# Side-chain substitutions in a minibinder against a peptidoglycan-binding protein

A tryptophan was the most distinctive residue of the site studied on this peptidoglycan-binding protein. Its broad indole ring shared the surface with a helix rich in alanine, a pair of prolines and several charged residues.

Target sequence: MATLLPFEESAAHTLGIEGGYSDHPSDRGGATQWGITEAVARADGYTGAMADLPKARALSIYRRLYWDRIGLDWIAAVDRDTAAELFDTAVNMGVGVAVTFLQRVLNALNRQGRDYPDLKVDGSAGPATAAALRALIARRGIVGRNAVLIYLNALQGARYIELAELRAANEDFVLGWAQRVAFTFPPTIRKAA

Starting minibinder, 63 residues: SREEKFEALKEKFLEFLKEKGLSIDLDKKQTLDAVVDFYFEHVIDDEDKRKVYEEFVEWFVSQ

Predicted complex (target, then binder):
Amino acid sequence: MATLLPFEESAAHTLGIEGGYSDHPSDRGGATQWGITEAVARADGYTGAMADLPKARALSIYRRLYWDRIGLDWIAAVDRDTAAELFDTAVNMGVGVAVTFLQRVLNALNRQGRDYPDLKVDGSAGPATAAALRALIARRGIVGRNAVLIYLNALQGARYIELAELRAANEDFVLGWAQRVAFTFPPTIRKAA
Amino acid sequence: SREEKFEALKEKFLEFLKEKGLSIDLDKKQTLDAVVDFYFEHVIDDEDKRKVYEEFVEWFVSQ
């Protein structure tokens, strides 16, 4: 089995869409299996039956709406696990929220601007956000990189509690959200030495 | 002015690339390494350069 590209790995982890873009005989899933609504598929220009939506089309839709919108190829060039975490947060909470979380975390970790300047916290990521992450890792190593992932997960968890506070119906899901946050740390996160 | 500082930073970066023997046709990883190395070597101790650094990075990548 070929090594997955960063987006394909994130799609498997967050969406359960296995195997990436590869030309595989099992590419017969439909929109329901891929989690694509008819509205989204039609907005993307898909005209076929929803039950016949190809895996490759679903991956293209998710890549365009989330991964490319954030510029996660830039983040993945620095750290694949951070890109995967942002993708997960973006799918579950929105692109702007995910980017805002990273920018806030990077600003908090720059040692009052000594390691890199504060980013604009505008929910719009790009190469400058990736450069800040690269600089953090250059200055603080794996301890700094692991701190980024820890704080991104903490912000995600805090957001789930906020959602439960806003709507009582969400309280039926809060325990499941907590378990997801606790178990969504990428396999490479570990206690720093 | 901010525009003058921004233009000066662009000129300094092109000199930096030349000194390092790097072309301007860089992939994403090379680009990030270059702009971060430039930051540490020529920007980190200069408040005026730091203020325009984010805009500079976004500009360079958009070329």

The binder's second and third helices faced this tryptophan, W74, along with the target helix spanning P127 to R139 and the loop around P117. All structures and changes in binding described here came from computation, not experiment. Each variant was compared with its parent, the best design up to that point.

## 1. V36D

Binder V36, in helix 2, rested against target A131, R134 and A135. Replacing it with aspartate sharply decreased predicted affinity. The variant could not be placed reliably on the target, probably because burying a carboxylate against alanines strips away its water without supplying new hydrogen bonds.

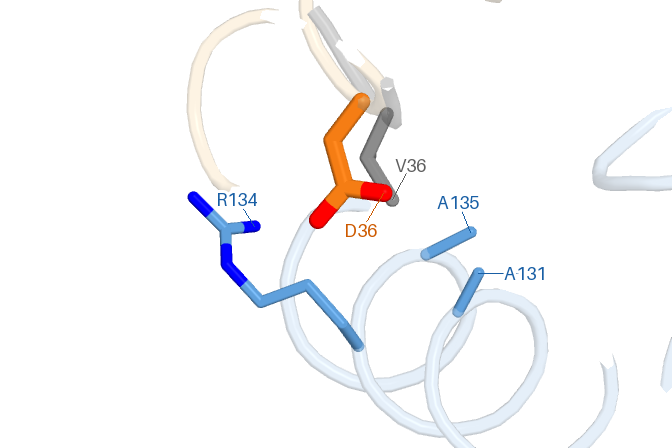
V36D laid onto the parent's pose, with the old side chain in gray, the new one in orange and target A131, R134 and A135 in blue. Here and below, any dashes link polar atoms that lie close in one sampled model; the discussion ignores those that don't recur across predictions.

## 2. E58F

In helix 3, E58 lay against target P127 and A128 and hydrogen-bonded to the A128 backbone. Phenylalanine here was predicted to be damaging. The ring made no consistent contact, suggesting that hydrophobic bulk could not replace the glutamate's fit and polar bond.

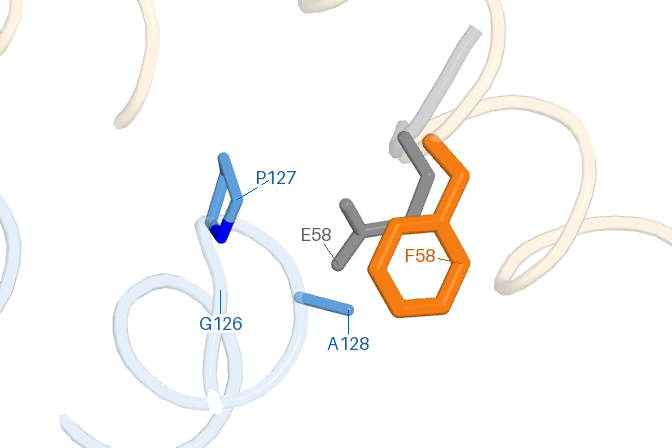
E58F beside target G126, P127 and A128.

## 3. T31D

Aspartate replaced T31, a helix 2 residue touching target W74. Predicted affinity decreased greatly, and no dependable binding arrangement emerged. Threonine's methyl group probably suited the indole much better than a charge did.

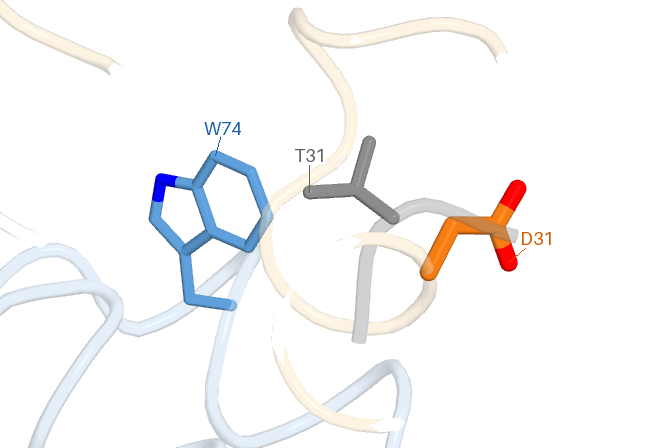
T31D laid onto the parent's pose, with target W74.

## 4. V61Y

V61 of helix 3 contacted both W74 and P127 of the target. Its mutation to tyrosine decreased predicted affinity. The binder's position became uncertain, perhaps because the ring was too large for the space valine had filled.

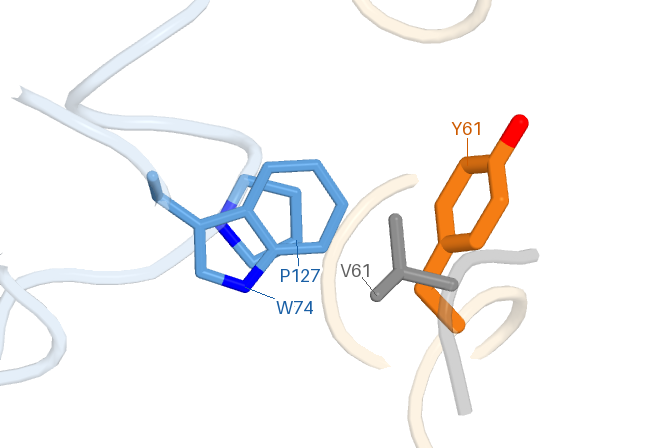
V61Y with target W74 and P127.

## 5. Q30E

Q30, in helix 2, had no persistent contact with the target. Conversion to glutamate was predicted to be severely damaging, and left no trustworthy model of the complex. The contacts did not explain this result.

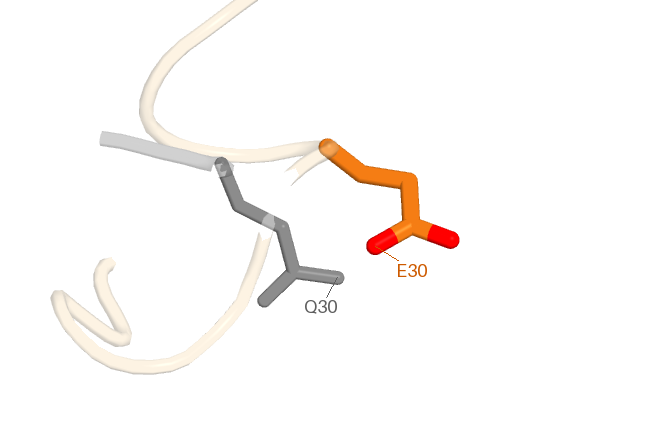
Q30E laid onto the parent's pose, with no target residue close enough to draw.

## 6. E58R

Arginine reversed the charge of E58, the binder residue lying on target P127 and A128. Predicted affinity decreased. R58 formed a salt bridge with target D122 instead, which apparently did not repay the lost packing and backbone hydrogen bond.

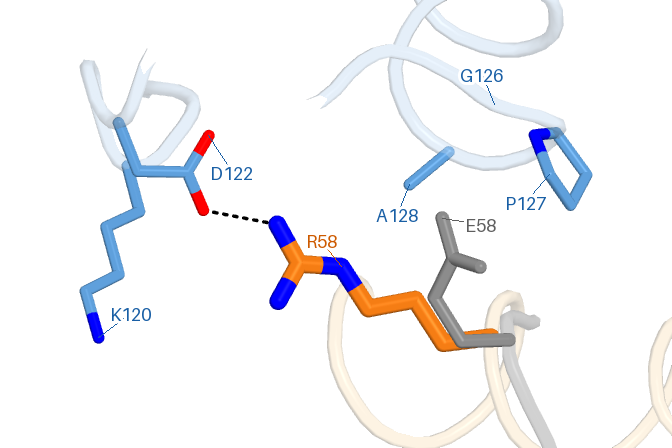
E58R with target K120, D122, G126, P127 and A128.

## 7. E58G

Glycine removed the E58 side chain that met target P127 and A128. The mutation was predicted to be damaging. G58 held no lasting contact, and the similar results with an aromatic, a basic and an absent side chain pointed to the loss of glutamate's interactions as the shared cause.

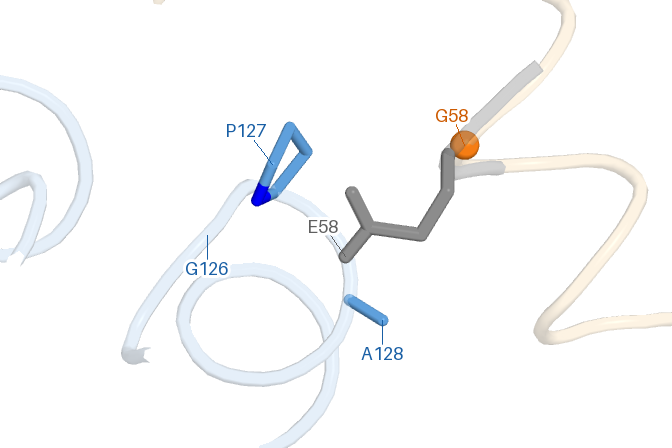
E58G near target G126, P127 and A128.

## 8. R50L

R50 of helix 3 only grazed target P117. With leucine in its place, predicted affinity decreased. L50 did not engage the target, though losing so marginal a contact did not clearly account for the change.

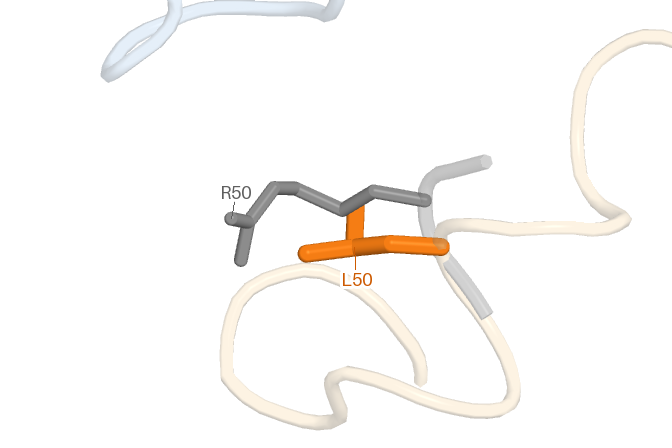
R50L, with no target residue near enough to show.

## 9. Y39Q

Y39, in helix 2, lay along target loop residues D115, Y116 and P117. Glutamine at this position decreased predicted affinity. The binder adopted a different pose, with Q39 merely brushing target T37, A39 and V40, so the aromatic ring had probably helped hold it against the loop.

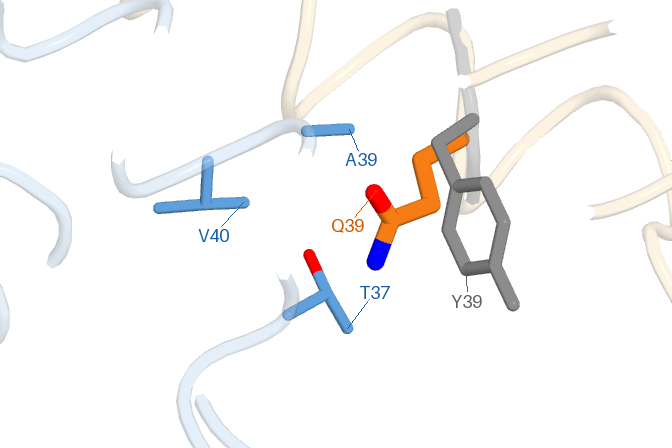
Y39Q with the parent laid onto the new pose, showing target T37, A39 and V40.

## 10. V35E

Glutamate replaced V35, which made light contact with target A131 from helix 2. A large decrease in predicted affinity followed, with no well-defined placement of the binder. The new charge may have been too sheltered from water at this nonpolar spot.

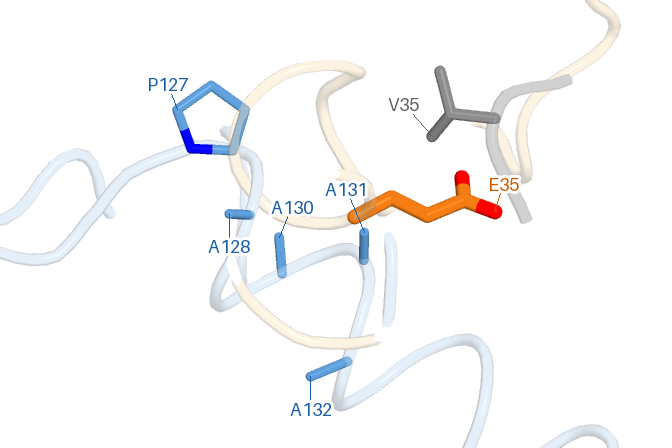
V35E laid onto the parent's pose, with target P127, A128, A130, A131 and A132.

## 11. D33Q

D33 of helix 2 formed a salt bridge with target R134. Exchanging it for glutamine was predicted to be highly damaging. The complex could no longer be modelled with confidence, plausibly because a neutral amide could not supply the charge pairing.

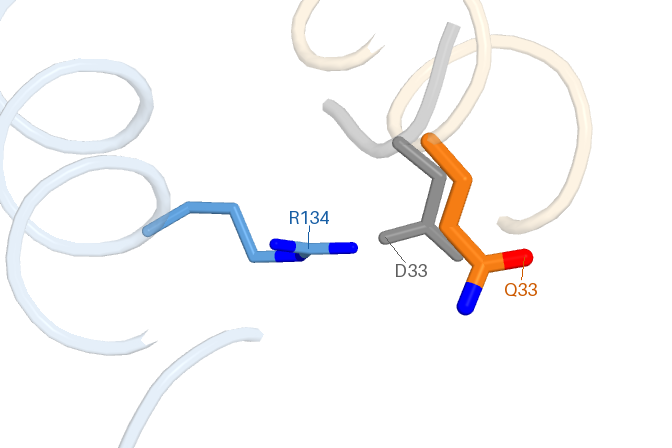
D33Q laid onto the parent's pose, with target R134.

## 12. Y53K

Lysine replaced Y53, a helix 3 residue resting on target P117. Predicted affinity decreased steeply, and the binding orientation was unresolved. Aromatic rings pack well against proline, and a flexible, charged chain was probably a poor substitute.

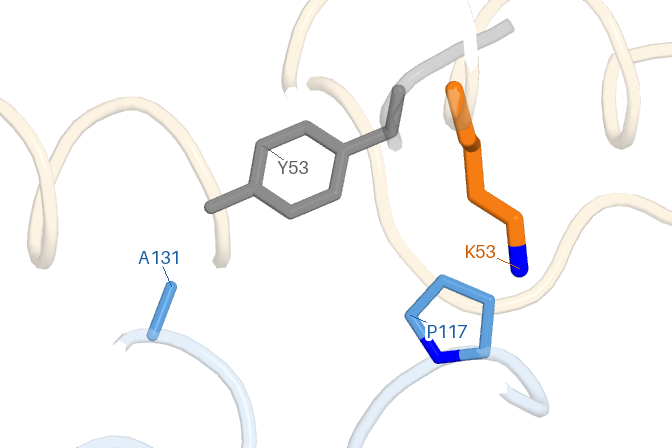
Y53K laid onto the parent's pose, with target P117 and A131.

## 13. S1M

The binder's N-terminal serine, which made no regular target contact, became methionine. Predicted affinity decreased, so the starting design remained the parent. M1 also lacked a consistent contact, leaving the result unexplained.

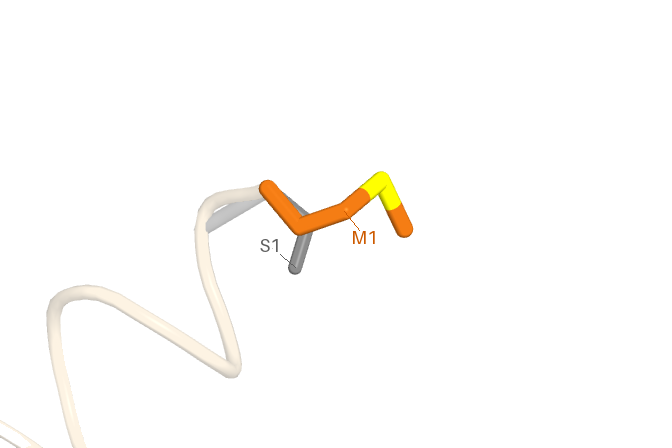
S1M with the parent laid onto the new pose and no target residue close enough to draw.

## 14. K28I

K28, in helix 2, leaned on target D73 and W74. Isoleucine here increased predicted affinity, and this variant became the parent. I28 touched the same residues, suggesting that nonpolar surface beside the indole was worth more than a positive charge near D73.

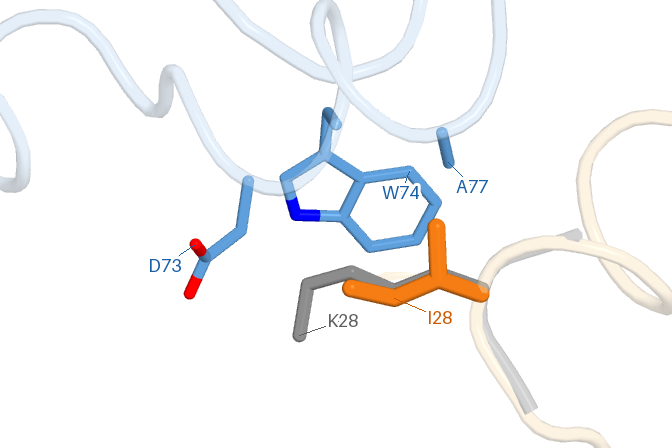
K28I with target D73, W74 and A77.

## 15. I44Q

I44, in a binder loop, skimmed target R114 and R139. Its mutation to glutamine was predicted to be advantageous and was carried forward with I28. Q44 hydrogen-bonded to R139, so an amide probably suited this polar edge better than a hydrocarbon. Elsewhere, binder Y39 gained a hydrogen bond to the target G113 backbone, and binder E58 regained packing against P127.

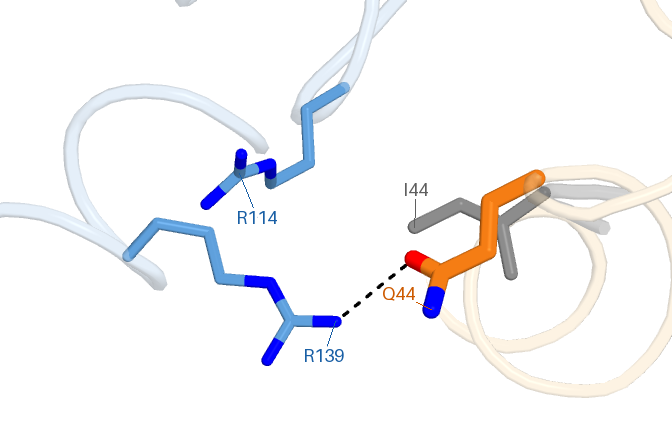
I44Q with target R114 and R139.

## 16. I28M

Methionine replaced the parent's I28, which contacted target D73 and W74. Predicted affinity increased, and M28 was kept alongside Q44. Its partners were unchanged, but a flexible nonpolar chain may have fitted the indole better than branched isoleucine while avoiding lysine's charge.

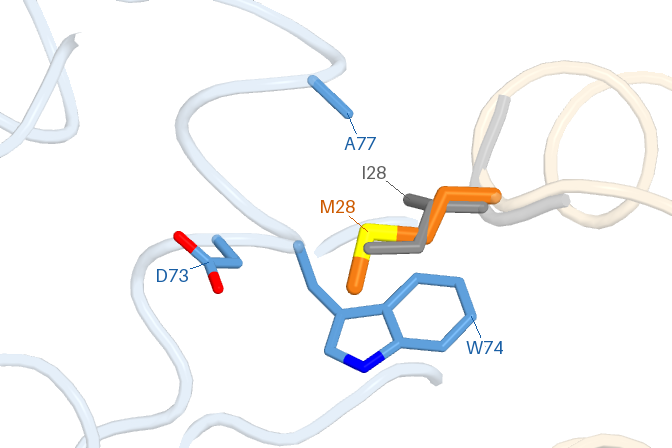
I28M with target D73, W74 and A77.

## 17. E54Y

In the parent, E54 of helix 3 touched target L119 and A128 and hydrogen-bonded to the K120 backbone. Tyrosine was predicted to be advantageous here and was retained. Y54 bonded to the P117 backbone instead and packed against P117, L119, A128 and A132. Binder Q44 gained a hydrogen bond to the target R114 backbone, while binder V57 lost contact with A128. The ring probably filled the space between the target's loop and helix more completely than glutamate had.

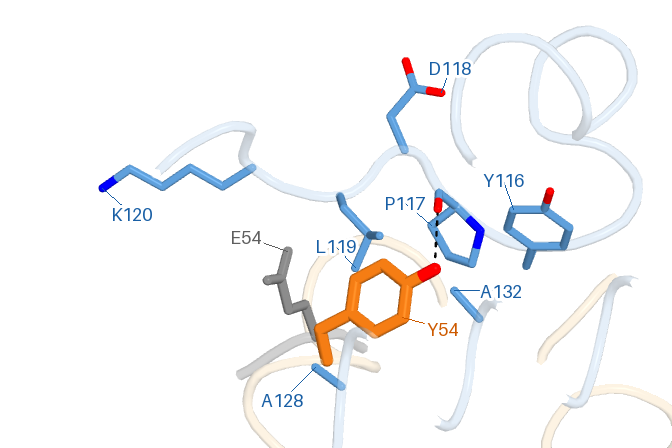
E54Y with target residues Y116 to K120, A128 and A132.

## What the target wanted from a binder

The best design was K28M/I44Q/E54Y, with a confidently modelled interface and a large increase in predicted affinity over the start.

Final sequence: SREEKFEALKEKFLEFLKEKGLSIDLDMKQTLDAVVDFYFEHVQDDEDKRKVYYEFVEWFVSQ

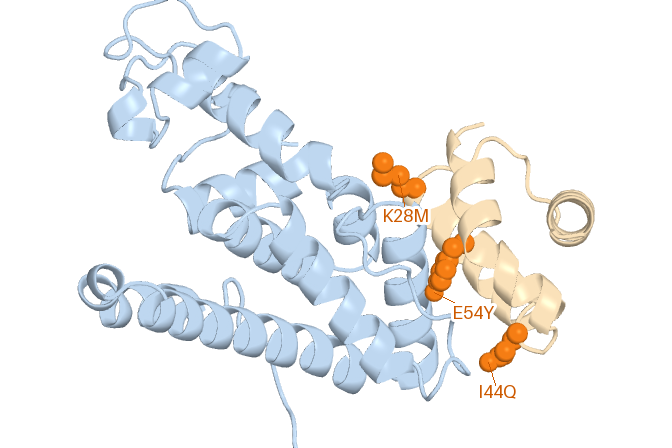
The final complex, with the target in pale blue, the binder in pale orange and the side chains of K28M/I44Q/E54Y as orange spheres.

The predictions favored a largely nonpolar center. Binder M28, T31, L32 and V61 gathered around target W74, with methionine preferred at 28 and compact valine preferred to tyrosine at 61. L32, V36 and F40 covered the alanine-rich helix and V57 met target P127, although L32, F40 and V57 were never varied. Tyrosines at binder positions 39, 53 and 54 suited the loop around target P117.

Polar side chains were favored where they had specific partners: binder D33 with target R134, E58 with the A128 backbone, and Q44 with R139 and the R114 backbone.

The predictions argued most strongly against acidic residues at binder positions 30, 31, 35 and 36, neutralizing D33, or placing lysine at 53. They also disfavored losing the ring at 39 and every replacement tried for E58. The results at S1, Q30 and R50 cautioned that a residue with little or no target contact was not necessarily free to change.